# Mutations in an antibody Fv directed at a PadR family transcriptional regulator from Eubacteriales

Target sequence: MELKLEQQFKKGALEMVLLSLIARQRSYGYELISRLQREGGGLFQETKEGTLYPILYRLEDEGLIESELASDSGRRVKKYYQITDLGLSALTERKSFWQSYKKVIDRLLEDAL

Starting Fv, numbered sequentially along each chain: VH: EVQLQQSGAELVKPGASVKLSCKASGYSYKYHATHWVKQRPGQGLEWIGLIIPYNEKAYYNEKFKTRATLTVDKSSSTAYMQLSSLTSEDSAVYYCARRPRFVPGRLLGVWGTGTTVTVSS VL: QIVLTQSPALMAASPGEKVTITCSVSSSVNTYYLHWYQQKSETSPKPWIYGTSNLVSGVPIRFSGSGSGTSYSLTISSLEAEDAATYYCQQSSSLPYTFGGGTKLEIK

A model of the two together, with the target as the first chain:
């Protein structure tokens, strides 16, 4: 019951979190999963490619990220994602909303008002 | 590949307004912004703000927020900056710059030649 | 806002000398978002080094960049007359983007 509720909250935030990770540094899919697991404090340990890539495709389709095939060290070609300026604009708005949302929810959960 | 063509020099009176233009020739990536940068004679660079053509949203350095207005005409690939209530402190070269597609680090990879604004005393 | 402080503001050096210009950043930034521009008299700034250490195409290999966190530098291994210019560091980690005050490099 509590684990399922926790999963619901994670789903609601995952797109914004992925956009934020890409904004910090360009990444490819496996690296994003690793970064999410490493930096997520245990919350995103079960995030998998089947969840990740549909979000990346949607973000790219919306123009919030862009991808390019590139190689590091000249060996293996990987699909790198980086945030667009439109994506930065969207991230800024989503972070502002999250802060306002968080403040209201915290206040309502803390006491009657 | 993209080149930025800026409008010609402006000589204006204190208290007036000026509208500068920056036209992209060649490929212009709609999800990246046109940035504006001020440089006073013999001084450094100040970032004024950016405007994104796709959604026409602008973001400003707080220092310029009340007097600068950024707009874009997507049909002509032209970005504009209007400065109001001009003073001698506004005498400067104003550059536009763009982030090319796929350039990492949000580098301002393409710059216009600048527009000189002189506010007569 | 992230403040970038360049040192020195002005320097002169002879051809062949090693030159190092520093950029101190008021709060830590990711190395991918620290850049250098070269500007010569009456021309627009030119992108020179991006992401701390990557040379823009056409930049001579005598230029290098390094740093992390709050401390960054641009180095010219053997100064040439054409390197006389003002160099600016810039961060694109967060808005507003900010520039260092510049380092004017003159040839003796």
């Amino acid at each position: 019951m509590e684990l399922k509720l926790e999963q619901q909250f994670k789903k609601g935030a995952l797109e914004m979190v992925l956009l934020s990770l890409i904004a910090r540094q360009r990444s490819y899919g496996y690296e994003l999963i690793s970064r999410l697991q490493r930096e997520g404090g245990g919350l995103f340990q079960e995030t998998k490619e089947g969840t990740l890539y549909p979000i990346l495709y949607r973000l790219e389709d919306e123009g919030l990220i862009e991808s390019e095939l590139a190689s590091d060290s000249g060996r293996r070609v990987k699909k790198y994602y980086q945030i667009t300026d439109l994506g930065l604009s969207a991230l800024t708005e989503r972070k502002s909303f999250w802060q306002s949302y968080k403040k209201v929810i915290d206040r309502l959960l803390e006491d009657a008002l | 590949e993209v080149q930025l063509q800026q409008s010609g020099a402006e000589l204006v009176k204190p208290g007036a307004s000026v509208k500068l233009s920056c036209k992209a020739s060649g490929y212009s990536y709609k999800y990246h912004a046109t940035h504006w940068v001020k440089q006073r004679p013999g001084q450094g660079l100040e970032w004024i703000g950016l405007i994104i053509p796709y959604n026409e949203k602008a973001y400003y350095n707080e220092k310029f927020k009340t007097r600068a207005t950024l707009t874009v005409d997507k049909s002509s690939s032209t970005a504009y900056m209007q400065l109001s209530s001009l003073t001698s402190e506004d005498s400067a070269v104003y550059y536009c710059a763009r982030r090319p597609r796929f350039v990492p680090g949000r580098l301002l990879g393409v710059w216009g030649t600048g527009t000189t604004v002189t506010v007569s005393s | 806002q992230i403040v970038l402080t360049q040192s020195p503001a002005l320097m002169a050096a002879s051809p062949g000398e090693k030159v190092t210009i520093t950029c101190s950043v008021s709060s830590s930034v990711n190395t991918y978002y620290l850049h250098w521009y070269q500007q010569k008299s009456e021309t627009s700034p030119k992108p020179w080094i991006y992401g701390t250490s990557n040379l823009v195409s056409g930049v001579p290999i005598r230029f290098s960049g390094s740093g992390s966190g709050t401390s960054y530098s641009l180095t010219i291994s053997s100064l040439e007359a054409e390197d006389a210019a003002t160099y600016y560091c810039q961060q694109s980690s967060s808005l507003p983007y900010t520039f260092g005050g510049g380092t004017k490099l003159e040839i003796k």

All structures and binding outcomes described here were predicted, and none were measured.

## Heavy p.Tyr31Val and light p.Tyr32Glu

Modeling suggested that, upon heavy p.Tyr31Val and light p.Tyr32Glu, the binder gained affinity for the target. In CDR-H1, valine gave up tyrosine's contact with target Gly63 but kept those with Thr84 and Leu86, along with the backbone hydrogen bonds to Asp85 and Leu86. In CDR-L1, where tyrosine had rested on target Gln25, glutamate hydrogen-bonded to the backbone of Arg26, whose positive charge plausibly suited it. This mutant became the current lead.

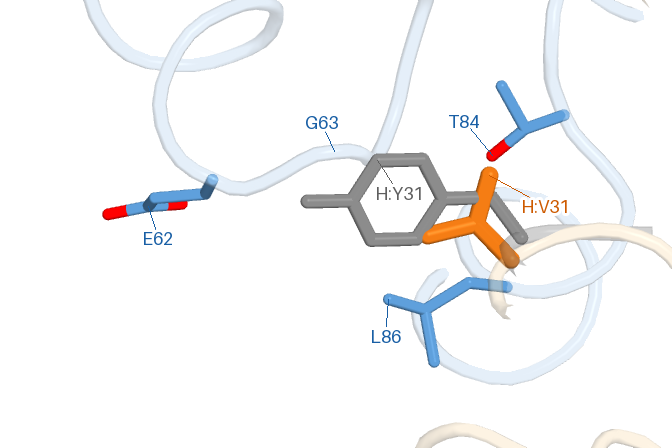
Heavy p.Tyr31Val near target Gly63, Thr84 and Leu86, with the old side chain gray, the new one orange and target residues blue. The close-ups each come from a single predicted structure, whose polar contacts are dashed; a bond that most other predictions lack is treated as absent in the text.

## Heavy p.Tyr29Phe, heavy p.Phe102Leu and light p.Tyr33Ser

With heavy p.Tyr29Phe, heavy p.Phe102Leu and light p.Tyr33Ser, predicted affinity fell sharply. Lacking a hydroxyl, heavy Phe29 could not hydrogen-bond to target Glu66. In CDR-H3, phenylalanine had lain along the target strand from Glu66 to Glu68, with a backbone hydrogen bond to Glu66; leucine reached only Glu68. Light Ser33 lost tyrosine's hold on target Ala23 and Arg24.

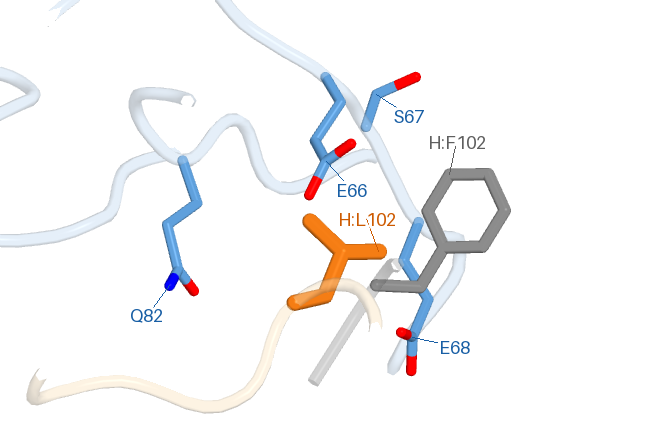
Heavy p.Phe102Leu beside target Glu66, Ser67 and Glu68.

## Heavy p.Val31Trp, heavy p.Arg99Tyr and light p.Tyr33Leu

Heavy p.Val31Trp, heavy p.Arg99Tyr and light p.Tyr33Leu amounted to a major predicted setback. The mutant could not be placed reliably on the target, so its contacts were unknown. Heavy Arg99 had formed a salt bridge with target Asp85 and a hydrogen bond to the Ile83 backbone. Losing that charge was one possible cause, as were tryptophan's bulk and the removal of the light-chain ring.

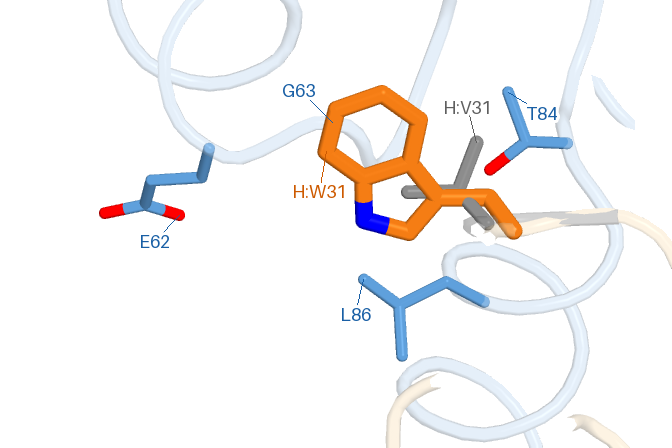
Heavy p.Val31Trp near target Gly63, Thr84 and Leu86.

## Heavy p.His32Tyr and p.Pro104Thr

Heavy p.His32Tyr and p.Pro104Thr produced much weaker modeled binding. Tyrosine retained histidine's contacts with target Thr84 and Asp85 and added a hydrogen bond to Glu66, while heavy Tyr29 lost its own. Threonine abandoned proline's packing against target Arg26 and only grazed Gln82. Removing the rigid proline may have shifted CDR-H3.

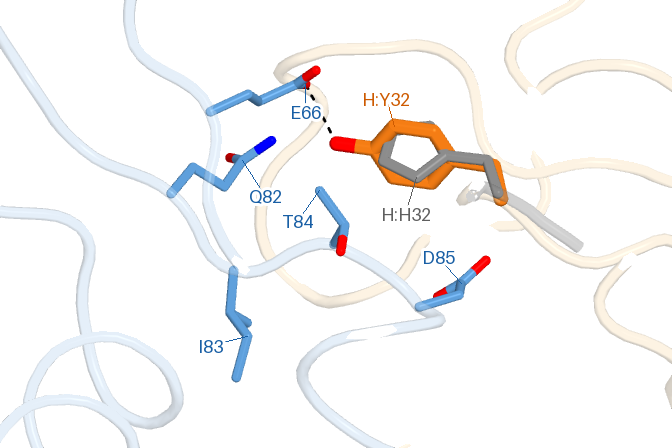
Heavy p.His32Tyr near target Glu66, Thr84 and Asp85.

## Heavy p.Tyr29Lys, p.Tyr54Phe and p.Asn55His

The modeled complex suggested that heavy p.Tyr29Lys, p.Tyr54Phe and p.Asn55His greatly loosened binding relative to the current lead. The mutated positions did not explain this: lysine formed a salt bridge with target Glu66, both CDR-H2 residues still met Leu86, and histidine preserved the hydrogen bond to Ser89. Elsewhere, however, heavy Tyr59 and Phe102 lost their hydrogen bonds to target Ser89 and Glu66, respectively.

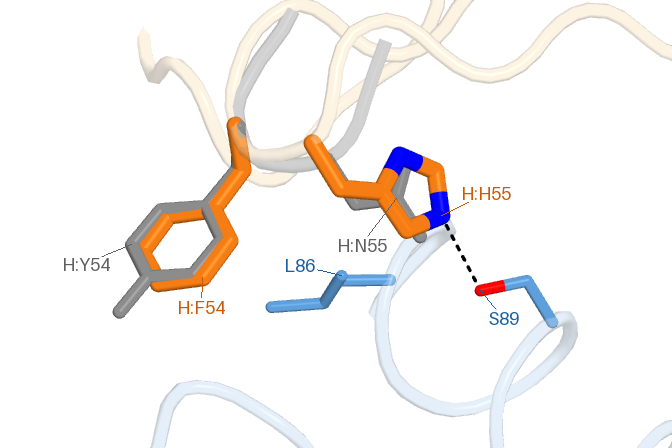
Heavy p.Asn55His and p.Tyr54Phe beside target Leu86 and Ser89.

## Heavy p.Lys57Thr, heavy p.Phe102Lys and light p.Tyr33Gln

Upon heavy p.Lys57Thr, heavy p.Phe102Lys and light p.Tyr33Gln, the binder was predicted to lose affinity. Short, neutral threonine could not replace lysine's salt bridge with target Glu93. Heavy Lys102 merely brushed target Glu68, suggesting that complementary charge was no substitute for a ring on this acidic strand. Light Gln33 made only marginal contact with target Ala23 and Arg24.

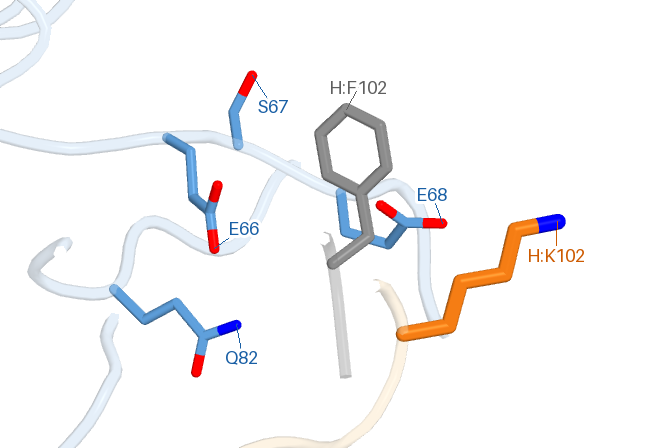
Heavy p.Phe102Lys beside target Glu66, Ser67 and Glu68.

## Heavy p.Val31Tyr and p.His32Tyr

With heavy p.Val31Tyr and p.His32Tyr, computed affinity stayed about where it was. Heavy Tyr31 recovered the contact with target Gly63. Heavy Tyr32 again bonded to target Glu66, and heavy Arg101 gained a salt bridge there, but heavy Tyr29 and Phe102 lost their bonds to it, perhaps an even exchange. Heavy p.His32Tyr was thus tolerated in this pairing, though neither mutation was carried forward.

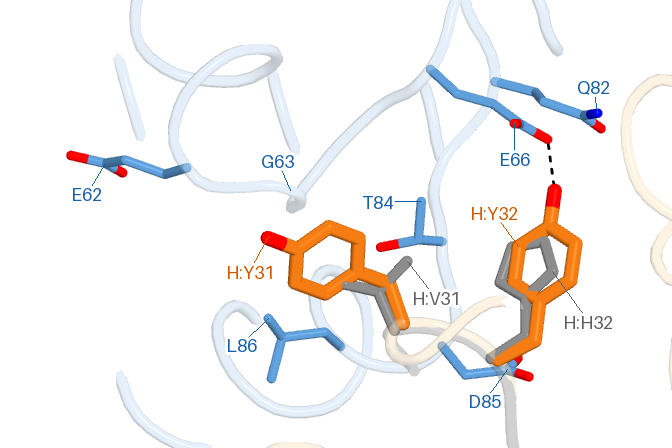
Heavy p.Val31Tyr and p.His32Tyr near target Gly63, Glu66, Thr84 and Leu86.

## Heavy p.Asn55Val and p.Arg101His

For heavy p.Asn55Val and p.Arg101His, the prediction was a large setback. Valine still touched target Leu86, but its nonpolar side chain could not hydrogen-bond to Ser89 as asparagine had. Histidine bonded to target Glu68, whereas arginine had only skimmed Glu66. That gain apparently failed to offset the losses, which included the bond from heavy Tyr29 to target Glu66.

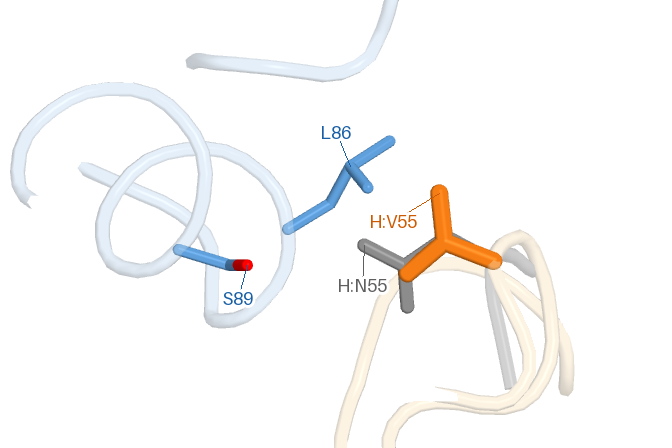
Heavy p.Asn55Val beside target Leu86 and Ser89.

## Heavy p.Phe102Ser, heavy p.Pro104Glu and light p.Tyr33Ile

Heavy p.Phe102Ser, heavy p.Pro104Glu and light p.Tyr33Ile yielded far weaker predicted binding. Glutamate added a salt bridge to proline's former contact with target Arg26. Serine, however, scarcely reached target Glu68, and isoleucine scarcely reached Ala23. One new charge pair seemed unable to compensate for two missing aromatic surfaces.

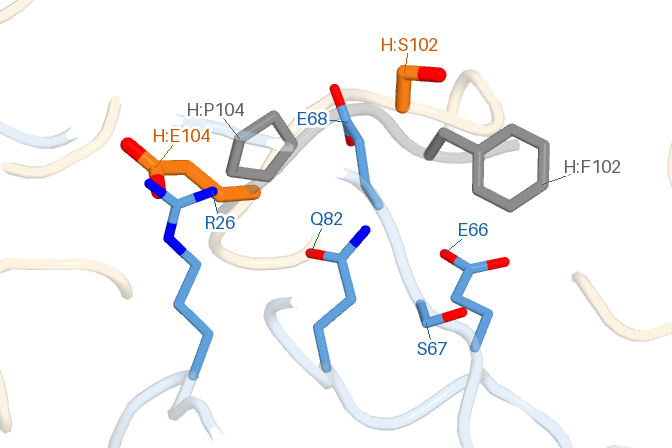
Heavy p.Phe102Ser and p.Pro104Glu with target Arg26, Glu66, Ser67 and Glu68.

## Heavy p.Tyr29Arg, p.Arg101Tyr and p.Gly105Ser

According to the model, heavy p.Tyr29Arg, p.Arg101Tyr and p.Gly105Ser loosened binding considerably versus the current lead. Heavy Arg29 formed a salt bridge with target Glu66, heavy Tyr101 found no stable partner, and serine, like glycine, hardly touched target Gln82. Heavy Val31, Ile52 and Asn55 lost contacts with target Asp85 or Ser89, possibly because an altered CDR-H3 shifted the fit.

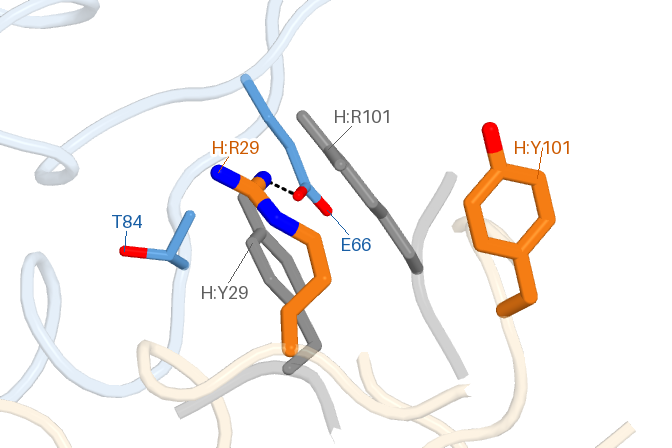
Heavy p.Tyr29Arg and p.Arg101Tyr near target Glu66 and Thr84.

## Heavy p.Ala33Gly and p.Phe102Tyr

Modeling indicated that, upon heavy p.Ala33Gly and p.Phe102Tyr, the binder gained affinity. Glycine shed alanine's packing against target Asp85 but kept the backbone hydrogen bond, and tyrosine preserved all of phenylalanine's contacts along Glu66 to Glu68. Heavy His32 gained hydrogen bonds to target Glu66 and the Asp85 backbone, perhaps because the neighboring glycine let CDR-H1 settle. Both mutations entered the current lead, their separate contributions unresolved.

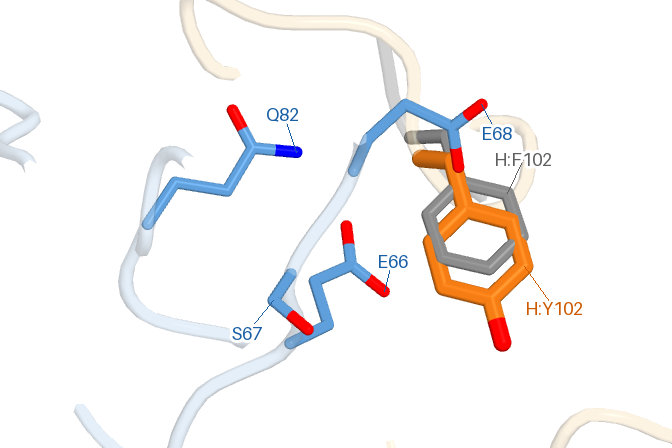
Heavy p.Phe102Tyr beside target Glu66, Ser67 and Glu68.

## Heavy p.Leu50Tyr, p.Ile52Leu and p.Pro104Asp

With heavy p.Leu50Tyr, p.Ile52Leu and p.Pro104Asp, expected affinity fell. Tyrosine added hydrogen bonds to target Asp85 and Ser89, leucine matched isoleucine's packing on Asp85 and Leu86, and aspartate traded proline's packing on Arg26 for a salt bridge. Yet heavy Asn55 lost contact with target Leu86 and Ser89, suggesting that the bulkier Tyr50 may have displaced part of CDR-H2.

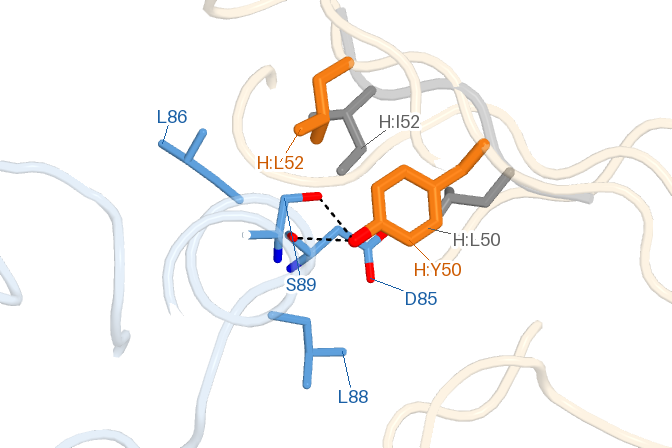
Heavy p.Ile52Leu and p.Leu50Tyr near target Asp85, Leu86 and Ser89.

## Heavy p.Tyr29Gln and light p.Glu32Ala

Heavy p.Tyr29Gln and light p.Glu32Ala represented a severe computed setback. Glutamine barely reached target Glu66, to which tyrosine had bonded. Alanine, probably too short to reach the target loop, lost glutamate's packing on Gln25 and Arg26 and its hydrogen bond to the Arg26 backbone. Heavy Tyr102 also lost its backbone bond to target Glu66.

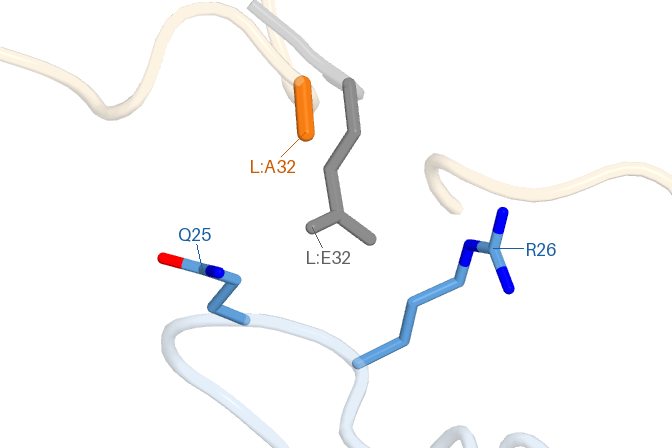
Light p.Glu32Ala beside target Gln25 and Arg26.

## Heavy p.Tyr29Arg, p.Leu50Pro and p.Pro104Ile

Heavy p.Tyr29Arg, p.Leu50Pro and p.Pro104Ile left predicted binding essentially unaltered, and the current lead was retained. Arginine replaced tyrosine's hydrogen bond to target Glu66 with a salt bridge, heavy Pro50 lost leucine's contact with target Asp85, and isoleucine kept the packing on Arg26. Neither heavy Tyr29 nor Pro104 therefore appeared indispensable, although compensation among the mutations remained possible.

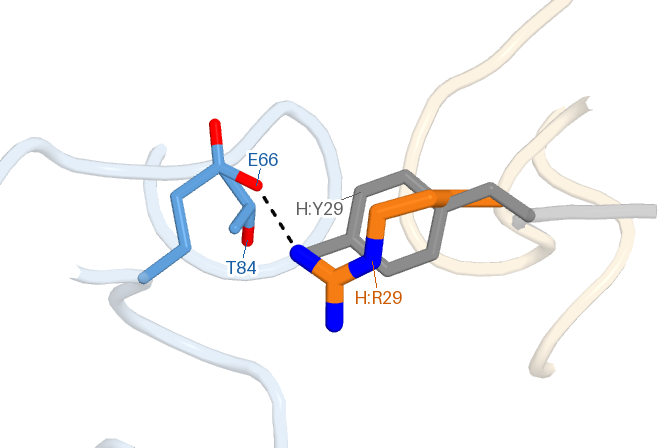
Heavy p.Tyr29Arg near target Glu66 and Thr84.

## Heavy p.Val31Gly, heavy p.His32Gln and light p.Tyr33Phe

The modeled complex suggested that heavy p.Val31Gly, heavy p.His32Gln and light p.Tyr33Phe tightened binding relative to the current lead. Glycine lost valine's packing but kept both backbone bonds to target Asp85 and Leu86. Glutamine gave up histidine's hydrogen bonds, and phenylalanine stayed on target Arg24 without tyrosine's bond to Ala23. The gain may have arisen elsewhere: heavy Lys30 now lay against target Glu62 and Gly63, perhaps using the space vacated by valine, and heavy Tyr59 bonded to target Glu93. All three mutations were kept.

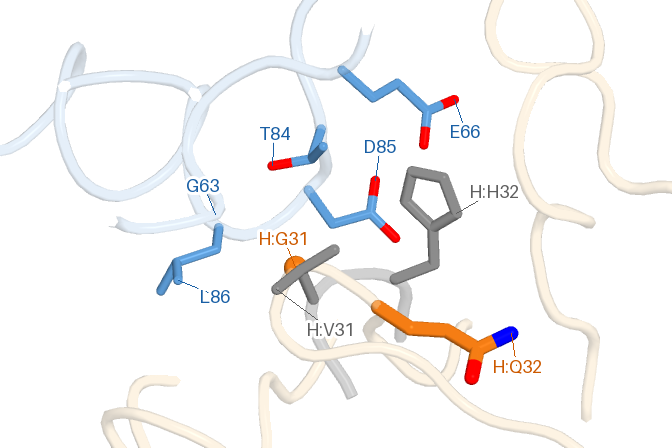
Heavy p.Val31Gly and p.His32Gln near target Gly63, Glu66, Asp85 and Leu86.

## The final design and what the target favored

This last mutant was the best overall, with a confidently modeled interface and far stronger predicted binding than the starting Fv.

Final sequence: VH: EVQLQQSGAELVKPGASVKLSCKASGYSYKGQGTHWVKQRPGQGLEWIGLIIPYNEKAYYNEKFKTRATLTVDKSSSTAYMQLSSLTSEDSAVYYCARRPRYVPGRLLGVWGTGTTVTVSS VL: QIVLTQSPALMAASPGEKVTITCSVSSSVNTEFLHWYQQKSETSPKPWIYGTSNLVSGVPIRFSGSGSGTSYSLTISSLEAEDAATYYCQQSSSLPYTFGGGTKLEIK

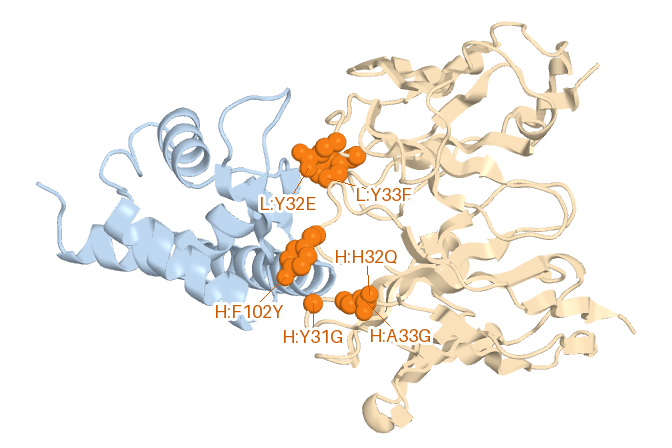
The final complex, with the target pale blue, the binder pale orange and side chains differing from the start as orange spheres.

The predictions favored an interface centered on target Asp85 and Leu86. Heavy Gly31 and Gly33 bound there through their backbones, with no need for side chains, while heavy His35 and Arg99 supplied a hydrogen bond and a positive charge to Asp85. Heavy Ile52 and Tyr54 covered Leu86. Farther along that helix, target Ser89 and Glu93 suited polar and basic partners: heavy Asn55, Tyr59 and Lys57.

At the periphery, the models favored aromatic rings at heavy position 102, along target Glu66 to Glu68, and at light position 33, against target Arg24. Light Glu32 suited the target's Gln25–Arg26 loop, and heavy Lys30 the backbone of target Asp61 and Glu62.

Because mutations were always tested in combination, these preferences remained inferences. The predictions argued most consistently against nonaromatic residues at heavy 102 or light 33, and against pursuing new salt bridges to target Glu66 or Arg26 at the expense of existing contacts.